The target was a bacterial lipid/polyisoprenoid-binding YceI-like domain-containing protein.

Target sequence: MKKAFITLPLVACMVFFTACKSDNKNQTNAKEAEAVSQMSAEAIKYKINADQSTIDWKGSKPTGTHTGTISIESGVVTIKDGVIESGNFLIDMNSINVTDLKAGEGKENLEAHLKGTAEGKEDHFFNVQEHPTAYFEVTSSQEKEGKTILSGNLTIKDIKKNVSFPVSITEDAEAITLTSESFTIDRTQWNVNYGSKSVFDDLGDKFVNDEIELVVTVKGNKA

Starting minibinder sequence: SDPAESARLEDLIIKGMRFVPRELRDDVVRAYAAGDTEGLREIYAIVRRNHTDFALANGLPPPQ

Co-folded model of the target and the binder:
Amino acid sequence: MKKAFITLPLVACMVFFTACKSDNKNQTNAKEAEAVSQMSAEAIKYKINADQSTIDWKGSKPTGTHTGTISIESGVVTIKDGVIESGNFLIDMNSINVTDLKAGEGKENLEAHLKGTAEGKEDHFFNVQEHPTAYFEVTSSQEKEGKTILSGNLTIKDIKKNVSFPVSITEDAEAITLTSESFTIDRTQWNVNYGSKSVFDDLGDKFVNDEIELVVTVKGNKA
Amino acid sequence: SDPAESARLEDLIIKGMRFVPRELRDDVVRAYAAGDTEGLREIYAIVRRNHTDFALANGLPPPQ
């Protein structure tokens, strides 16, 4: 009798790991919005430097991936005793930029589809004409197993959900750098539904994965 | 300052961000971070006026 069950658990674990919305270990579960943390008078304020801050995104479908960036237009972070106490960030949805496609080779078409500027496709993804801004506001920051877990309310398309993800913080007297690990969100929690198999039936192989992979880099200067 | 009113105004301004003039968008973040409820009220008044103007220009009902 062969040890087939040993290979089945390994295959199942790898399939489960891959099929668990991504092979990314920092998967978020969107939760109901939570109370926003309040800034204390003792906290150090940092104004976000938009030119040095970015959101890197990756979306996927069975036939491949696309990558890009979104700009953080403005934000404030406060730090008390080396810990994030509060923060709020305006995210410029009009800044959606596709990085894996060249101009004239599909870049503009994908950007228009994501932004909803292509006629008849306004609400397929982000509909930036009606929803030009996403917003993130910190609700908590917790130390867990040597990592900082940042939680906050993420508003996209007027839908506010709480998400959590690991971050690294480097602070000196004049500057802060905050960098997330790679994490995923489920776009359907914010009604970003085009091509979703969890929302629509009968897509076959023409679906777009619900998970969006994100890496956030924030740099700020003492305000 | 009034933290509950500031939180309410922030939510309304974010929902109406398309009607916030570009030159005032940093002021949204600064006013909220500073607990400046009156600054948020002033920004929201602009949001409502611009939303109303947009609705009238496009034959839509005025904002609630």

All structures and binding outcomes described here were computed by a predictive model, and none was measured.

Variant 1 introduced Arg18→Tyr into the starting design, which served as the initial reference. Arg18, in the binder's first helix, lay against target Pro132. The mutation was predicted to be harmful. The variant could not be placed reliably on the target, leaving no contacts to explain the result, and arginine was retained.

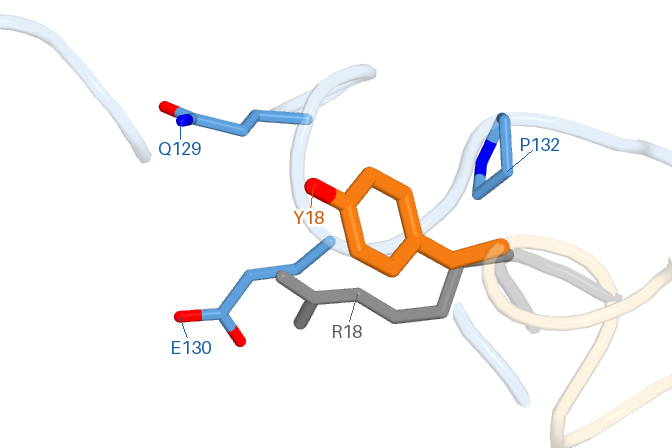
Arg18→Tyr overlaid on the reference pose, with the old side chain in gray, the new one in orange, and target Gln129, Glu130 and Pro132 in blue. The close-ups each come from a single predicted structure, whose polar contacts are dashed; some don't hold up in repeat predictions, and the text doesn't count them.

Variant 2 carried Val29→Arg in the second helix, where valine rested on a strand surface formed by target Ser74, Gly75, Val76, Asn88 and Leu90. Predicted affinity fell, and no dependable binding geometry emerged. A long, charged side chain was probably difficult to fit onto this closely packed, partly nonpolar patch.

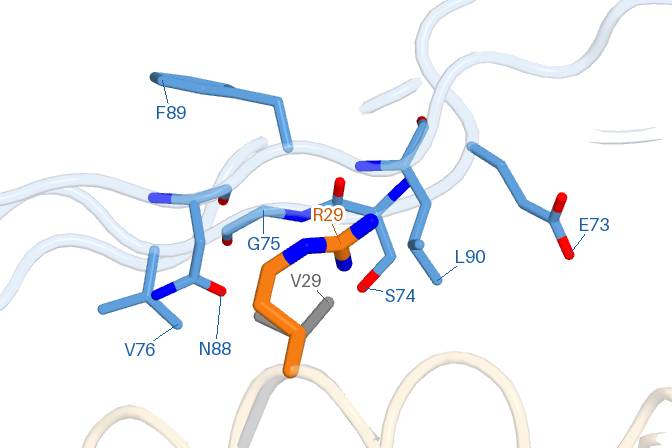
Val29→Arg overlaid on the reference pose, near target Ser74, Gly75, Val76, Asn88 and Leu90.

In variant 3, Asp26→Asn altered a second-helix residue that formed a salt bridge with target Lys47 and a hydrogen bond with target Ser74. The variant underperformed in silico, and its position on the target was uncertain. Asparagine is close to aspartate in size and can still form hydrogen bonds, so loss of the negative charge was the likeliest cause.

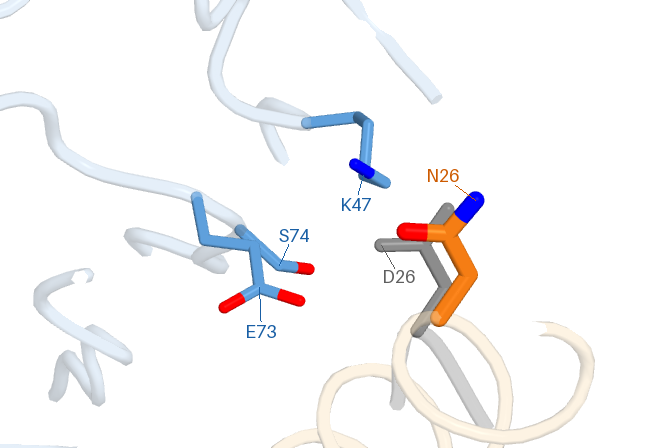
Asp26→Asn superimposed on the reference pose, with target Lys47, Glu73 and Ser74.

Variant 4 made the mutation Val29→Leu, enlarging the side chain that met target Ser74, Gly75, Val76, Asn88 and Leu90. It was predicted to bind more weakly than the reference. The extra bulk may have been hard to accommodate in this background, although the modelled complex was too uncertain to show how.

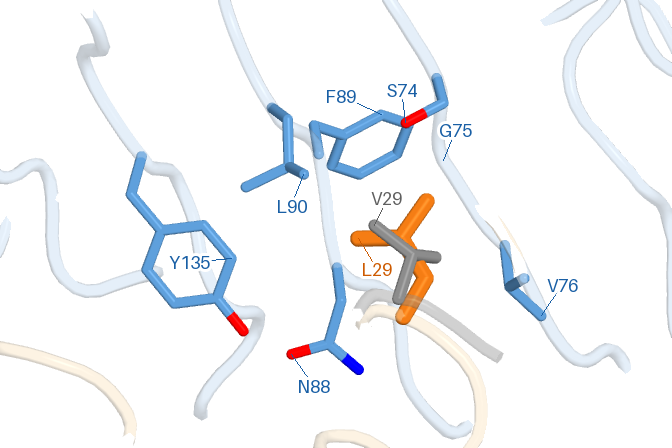
Val29→Leu beside target Ser74, Gly75, Val76, Asn88 and Leu90.

Variant 5 carried Lys15→Tyr in the first helix, where the lysine only grazed target Asp158. The mutation was expected to reduce affinity, and the starting design remained the reference. No trustworthy pose was obtained. A weak attraction between opposite charges may have been lost, but so marginal a contact offered little explanation.

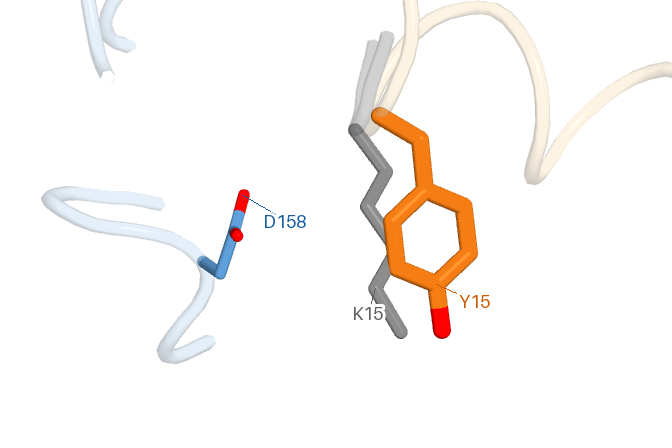
Lys15→Tyr superimposed on the reference pose, near target Asp158.

In variant 6, Glu10→Met replaced a first-helix glutamate that lay against target Tyr135 and hydrogen-bonded to it, while sitting close to the similarly charged target Glu137. Predicted affinity rose sharply. Methionine gave up the hydrogen bond but stayed against Tyr135, and binder Tyr32 gained contact with target Asn88. The improvement probably came from relieving charge repulsion while providing a flexible, nonpolar partner for the aromatic ring. This variant became the reference, and Met10 was carried forward.

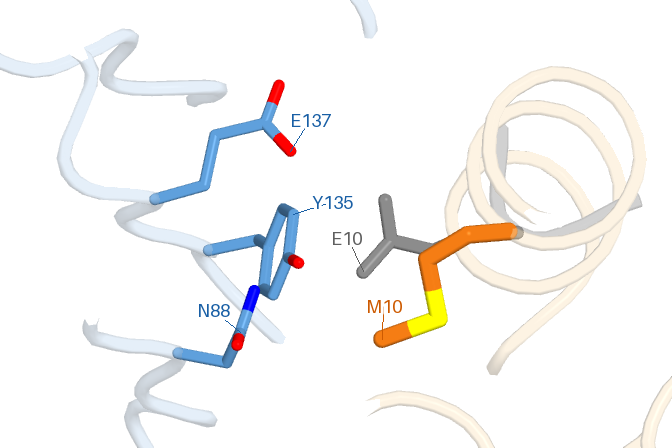
Glu10→Met with target Asn88, Tyr135 and Glu137.

Variant 7 added Arg18→His to the new reference, in which the arginine lay along target loop residues Glu130 and Pro132. It was predicted to bind much more weakly. Histidine kept the Pro132 contact and formed a hydrogen bond to the backbone of target Gln129, but no longer met Glu130. Elsewhere, binder Asp26 and Tyr32 gained packing against target Lys47 and Tyr135, respectively, and binder Asp11 was no longer close to target Glu137. These mostly favorable-looking changes did not account for the decline.

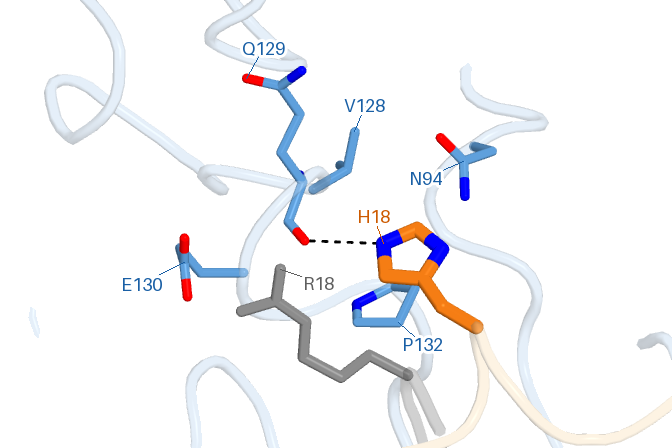
Arg18→His near target Val128, Gln129, Glu130 and Pro132.

Variant 8, Arg18→Val, put a short, branched residue in place of the same arginine beside target Glu130 and Pro132. Predicted affinity fell steeply. Valine reached only Pro132, while binder Lys15 settled against target Asp158. Removing a long, positive side chain from the vicinity of Glu130 may have been costly in this particular reference, as with histidine.

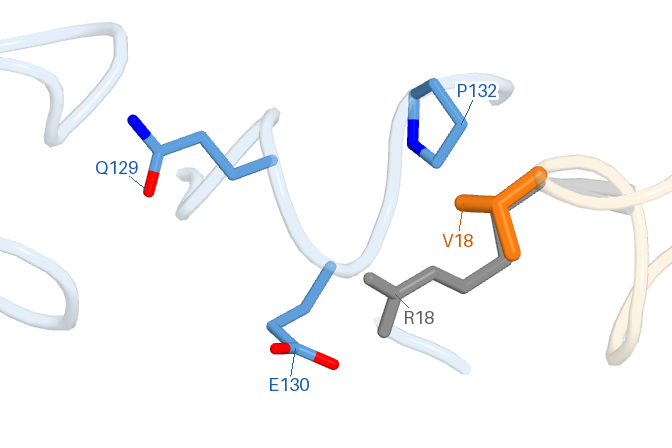
Arg18→Val beside target Gln129, Glu130 and Pro132.

Variant 9 carried Ile14→Thr, one helical turn from Met10, at a position that also leaned on target Tyr135. The mutation was predicted to be strongly harmful. Threonine still touched the tyrosine, so the pattern of contacts alone gave no reason. Being smaller and more polar than isoleucine, it presumably covered the aromatic surface less effectively.

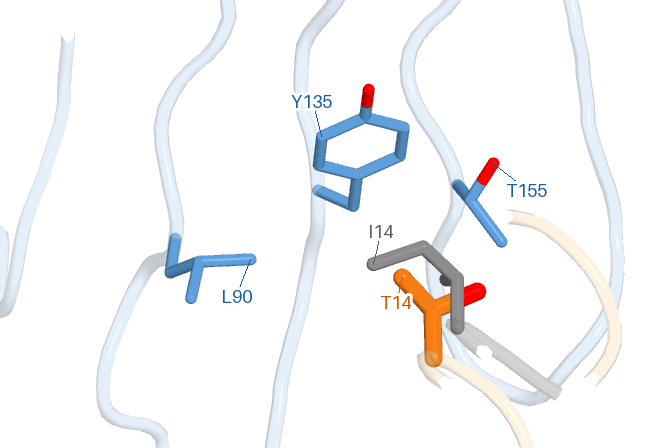
Ile14→Thr with target Leu90, Tyr135 and Thr155.

In variant 10, Met17→Leu changed a first-helix residue that nestled against target Leu90 and Thr133. The variant underperformed by a wide margin in silico and had no well-defined placement on the target. Since both residues are hydrophobic, shape was the more plausible explanation: the unbranched methionine may have fitted where the forked leucine could not.

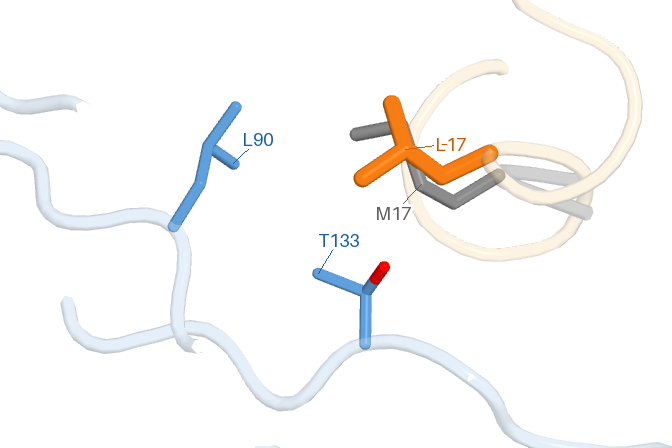
Met17→Leu next to target Leu90 and Thr133.

Variant 11 introduced Asp26→Leu, replacing the aspartate that paired with target Lys47 and hydrogen-bonded to target Ser74. The mutation was expected to reduce affinity. Leucine lay against Lys47 but could form neither polar interaction, and new packing between binder Arg25 and target Glu73 did not compensate. Together with the asparagine variant, this suggested that position 26 needed a negative charge.

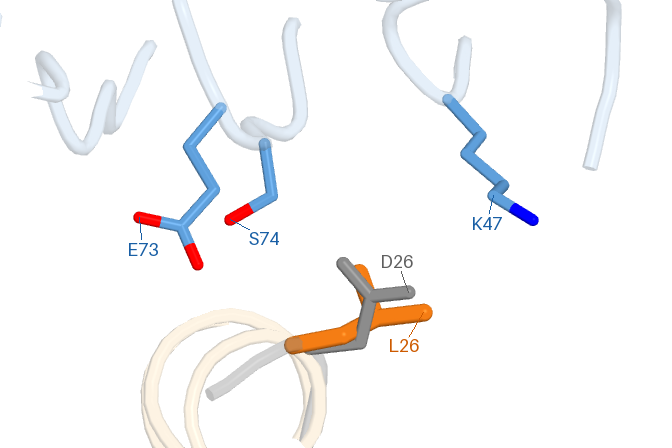
Asp26→Leu with target Lys47, Glu73 and Ser74.

Variant 12 repeated Val29→Leu in the Met10 background, where valine contacted target Ser74, Gly75, Val76 and Leu90. Here the mutation was predicted to be harmless but brought no gain, and valine was kept. Leucine exchanged the Val76 contact for one with target Asn88. Among other shifts, binder Ala33 lost contact with Val76, and binder Arg18 gained a hydrogen bond to the target Gln129 backbone. The Met10 interface may have absorbed a rearrangement that the starting design could not.

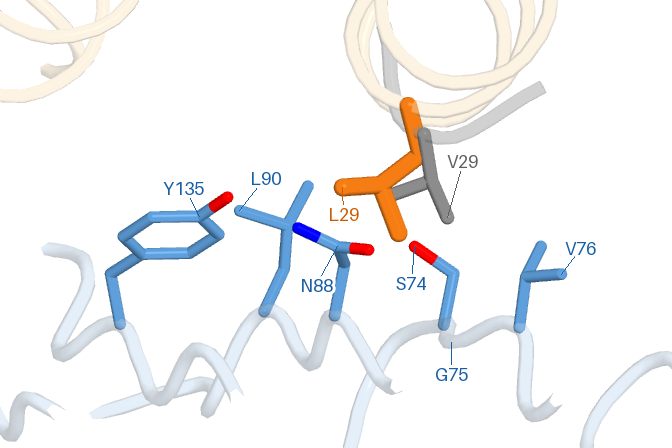
Val29→Leu among target Ser74, Gly75, Val76, Asn88, Leu90 and Tyr135.

Variant 13 carried Arg30→Glu, a charge reversal at a second-helix position that had no persistent contact with the target. It was predicted to bind more tightly. The glutamate formed salt bridges with target Lys45 and Lys47, joining binder Asp26 opposite this basic patch. An acidic side chain probably drew attraction from lysines that would tend to repel arginine. The variant, containing Met10 and Glu30, became the reference.

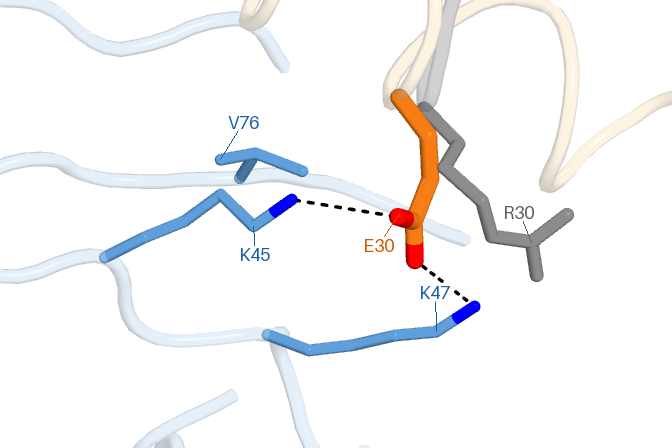
Arg30→Glu with target Lys45, Lys47 and Val76.

In variant 14, Arg18→Thr shortened the side chain that rested on target Glu130 and Pro132. Predicted affinity was essentially unchanged, and Arg18 was retained. Threonine only brushed Pro132; meanwhile, a backbone hydrogen bond appeared between binder Val29 and target Asn88, and binder Glu30 lost its salt bridge to target Lys45. The contacts did not explain why threonine was tolerated when the similarly sized valine had not been. Glu30 may have lessened dependence on Arg18, but residue and background both differed, so their effects could not be separated.

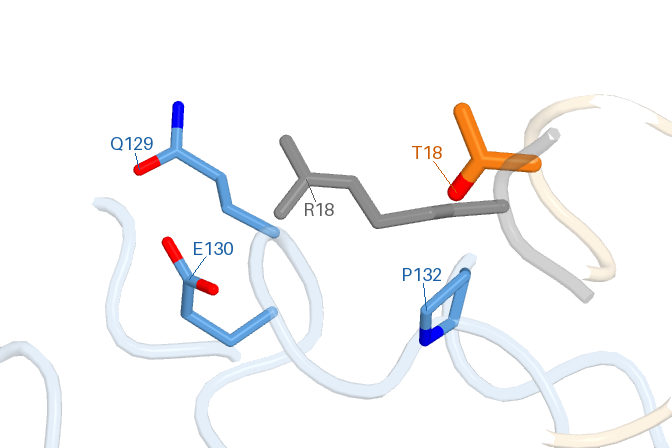
Arg18→Thr near target Gln129, Glu130 and Pro132.

Variant 15 introduced Ala33→Leu in the second helix, where alanine touched target Val76. It performed on a par with the reference in silico and was not carried forward. Leucine kept that contact and extended to target Met39, Lys45 and Thr78. Binder Tyr32 also met target Val36, while binder Arg18 withdrew from target Glu130. The site evidently had room for a larger residue, but broader contact gave no net predicted benefit.

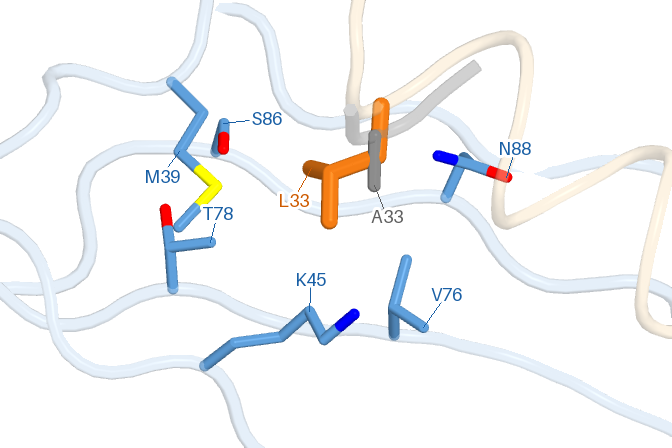
Ala33→Leu among target Met39, Lys45, Val76 and Thr78.

Variant 16 carried Arg25→His at a second-helix position that formed a salt bridge with target Glu73 and lay against target Leu90. The mutation was expected to enhance affinity. Histidine replaced the salt bridge with a hydrogen bond to Glu73 and packed against both Glu73 and Leu90. Its compact ring may have fitted this surface more closely, with less flexibility to lose on binding. His25 joined Met10 and Glu30 in the reference.

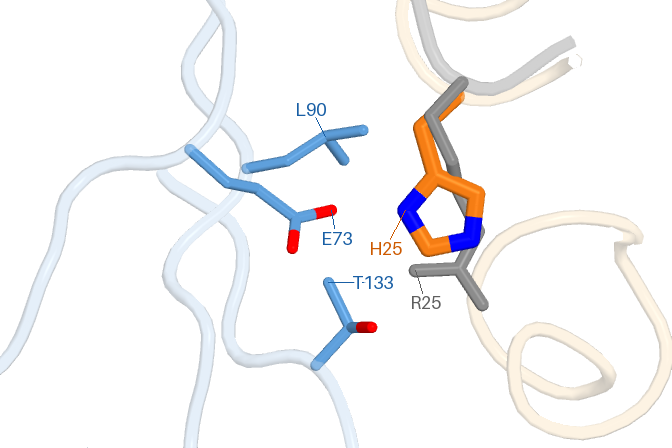
Arg25→His with target Glu73, Leu90 and Thr133.

In variant 17, Tyr32→Arg replaced a second-helix aromatic residue that rested on target Asn88. The mutation was predicted to be harmless, with no clear advantage, and the reference stood. Arginine preserved the Asn88 contact and added packing and a salt bridge with target Glu137, while binder Lys15 paired with target Asp158. The cost of drawing these charges out of water may have offset their attraction.

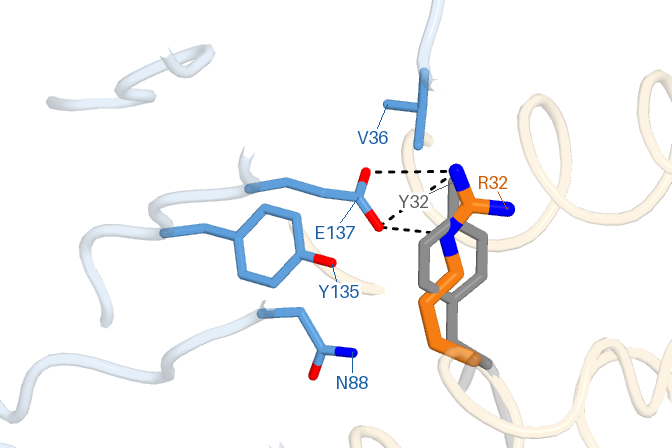
Tyr32→Arg near target Val36, Asn88, Tyr135 and Glu137.

The best design overall was Glu10→Met/Arg25→His/Arg30→Glu, which was predicted to bind far more tightly than the starting design.

Final sequence: SDPAESARLMDLIIKGMRFVPRELHDDVVEAYAAGDTEGLREIYAIVRRNHTDFALANGLPPPQ

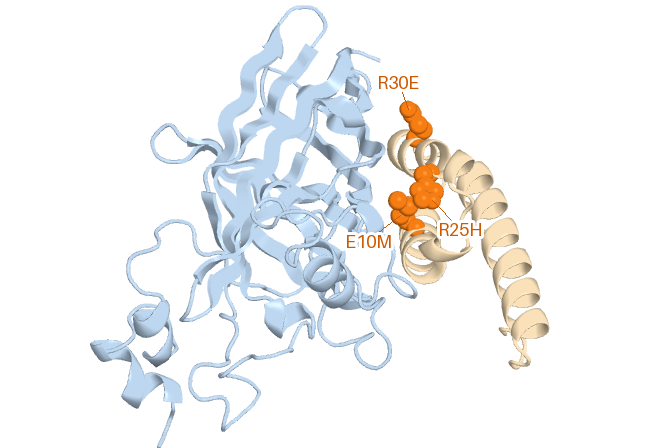
The final complex, with the target in pale blue, the binder in pale orange, and the Met10, His25 and Glu30 side chains as orange spheres.

Taken together, the predictions favored a binder that covered the target's strand surface with nonpolar side chains and complemented the nearby charges. On the first helix, this meant Met10 and Ile14 against target Tyr135, and a flexible Met17 against target Leu90 and Thr133. Binder Asp11 paired with target Lys160, although its contribution was not tested. On the second helix, the preferred residues were histidine at 25 beside target Glu73 and Leu90, a compact valine at 29 over target Gly75 and its neighbors, and acidic residues at 26 and 30 facing the patch formed by target Lys45 and Lys47. Arginine was the safest choice at binder position 18, beside the target's Gln129 to Pro132 loop, though threonine was tolerated in a design containing Glu30.

The predictions disfavored glutamate at binder position 10 near target Glu137, a small polar residue at 14, leucine at 17, loss of the charge at 26 and arginine at 29. Tyrosine at 15 and tyrosine, histidine or valine at 18 were also unfavorable where tested, and leucine at 29 was neutral at best. Arginine at 32 and leucine at 33 were accepted, but their additional contacts did not raise predicted affinity.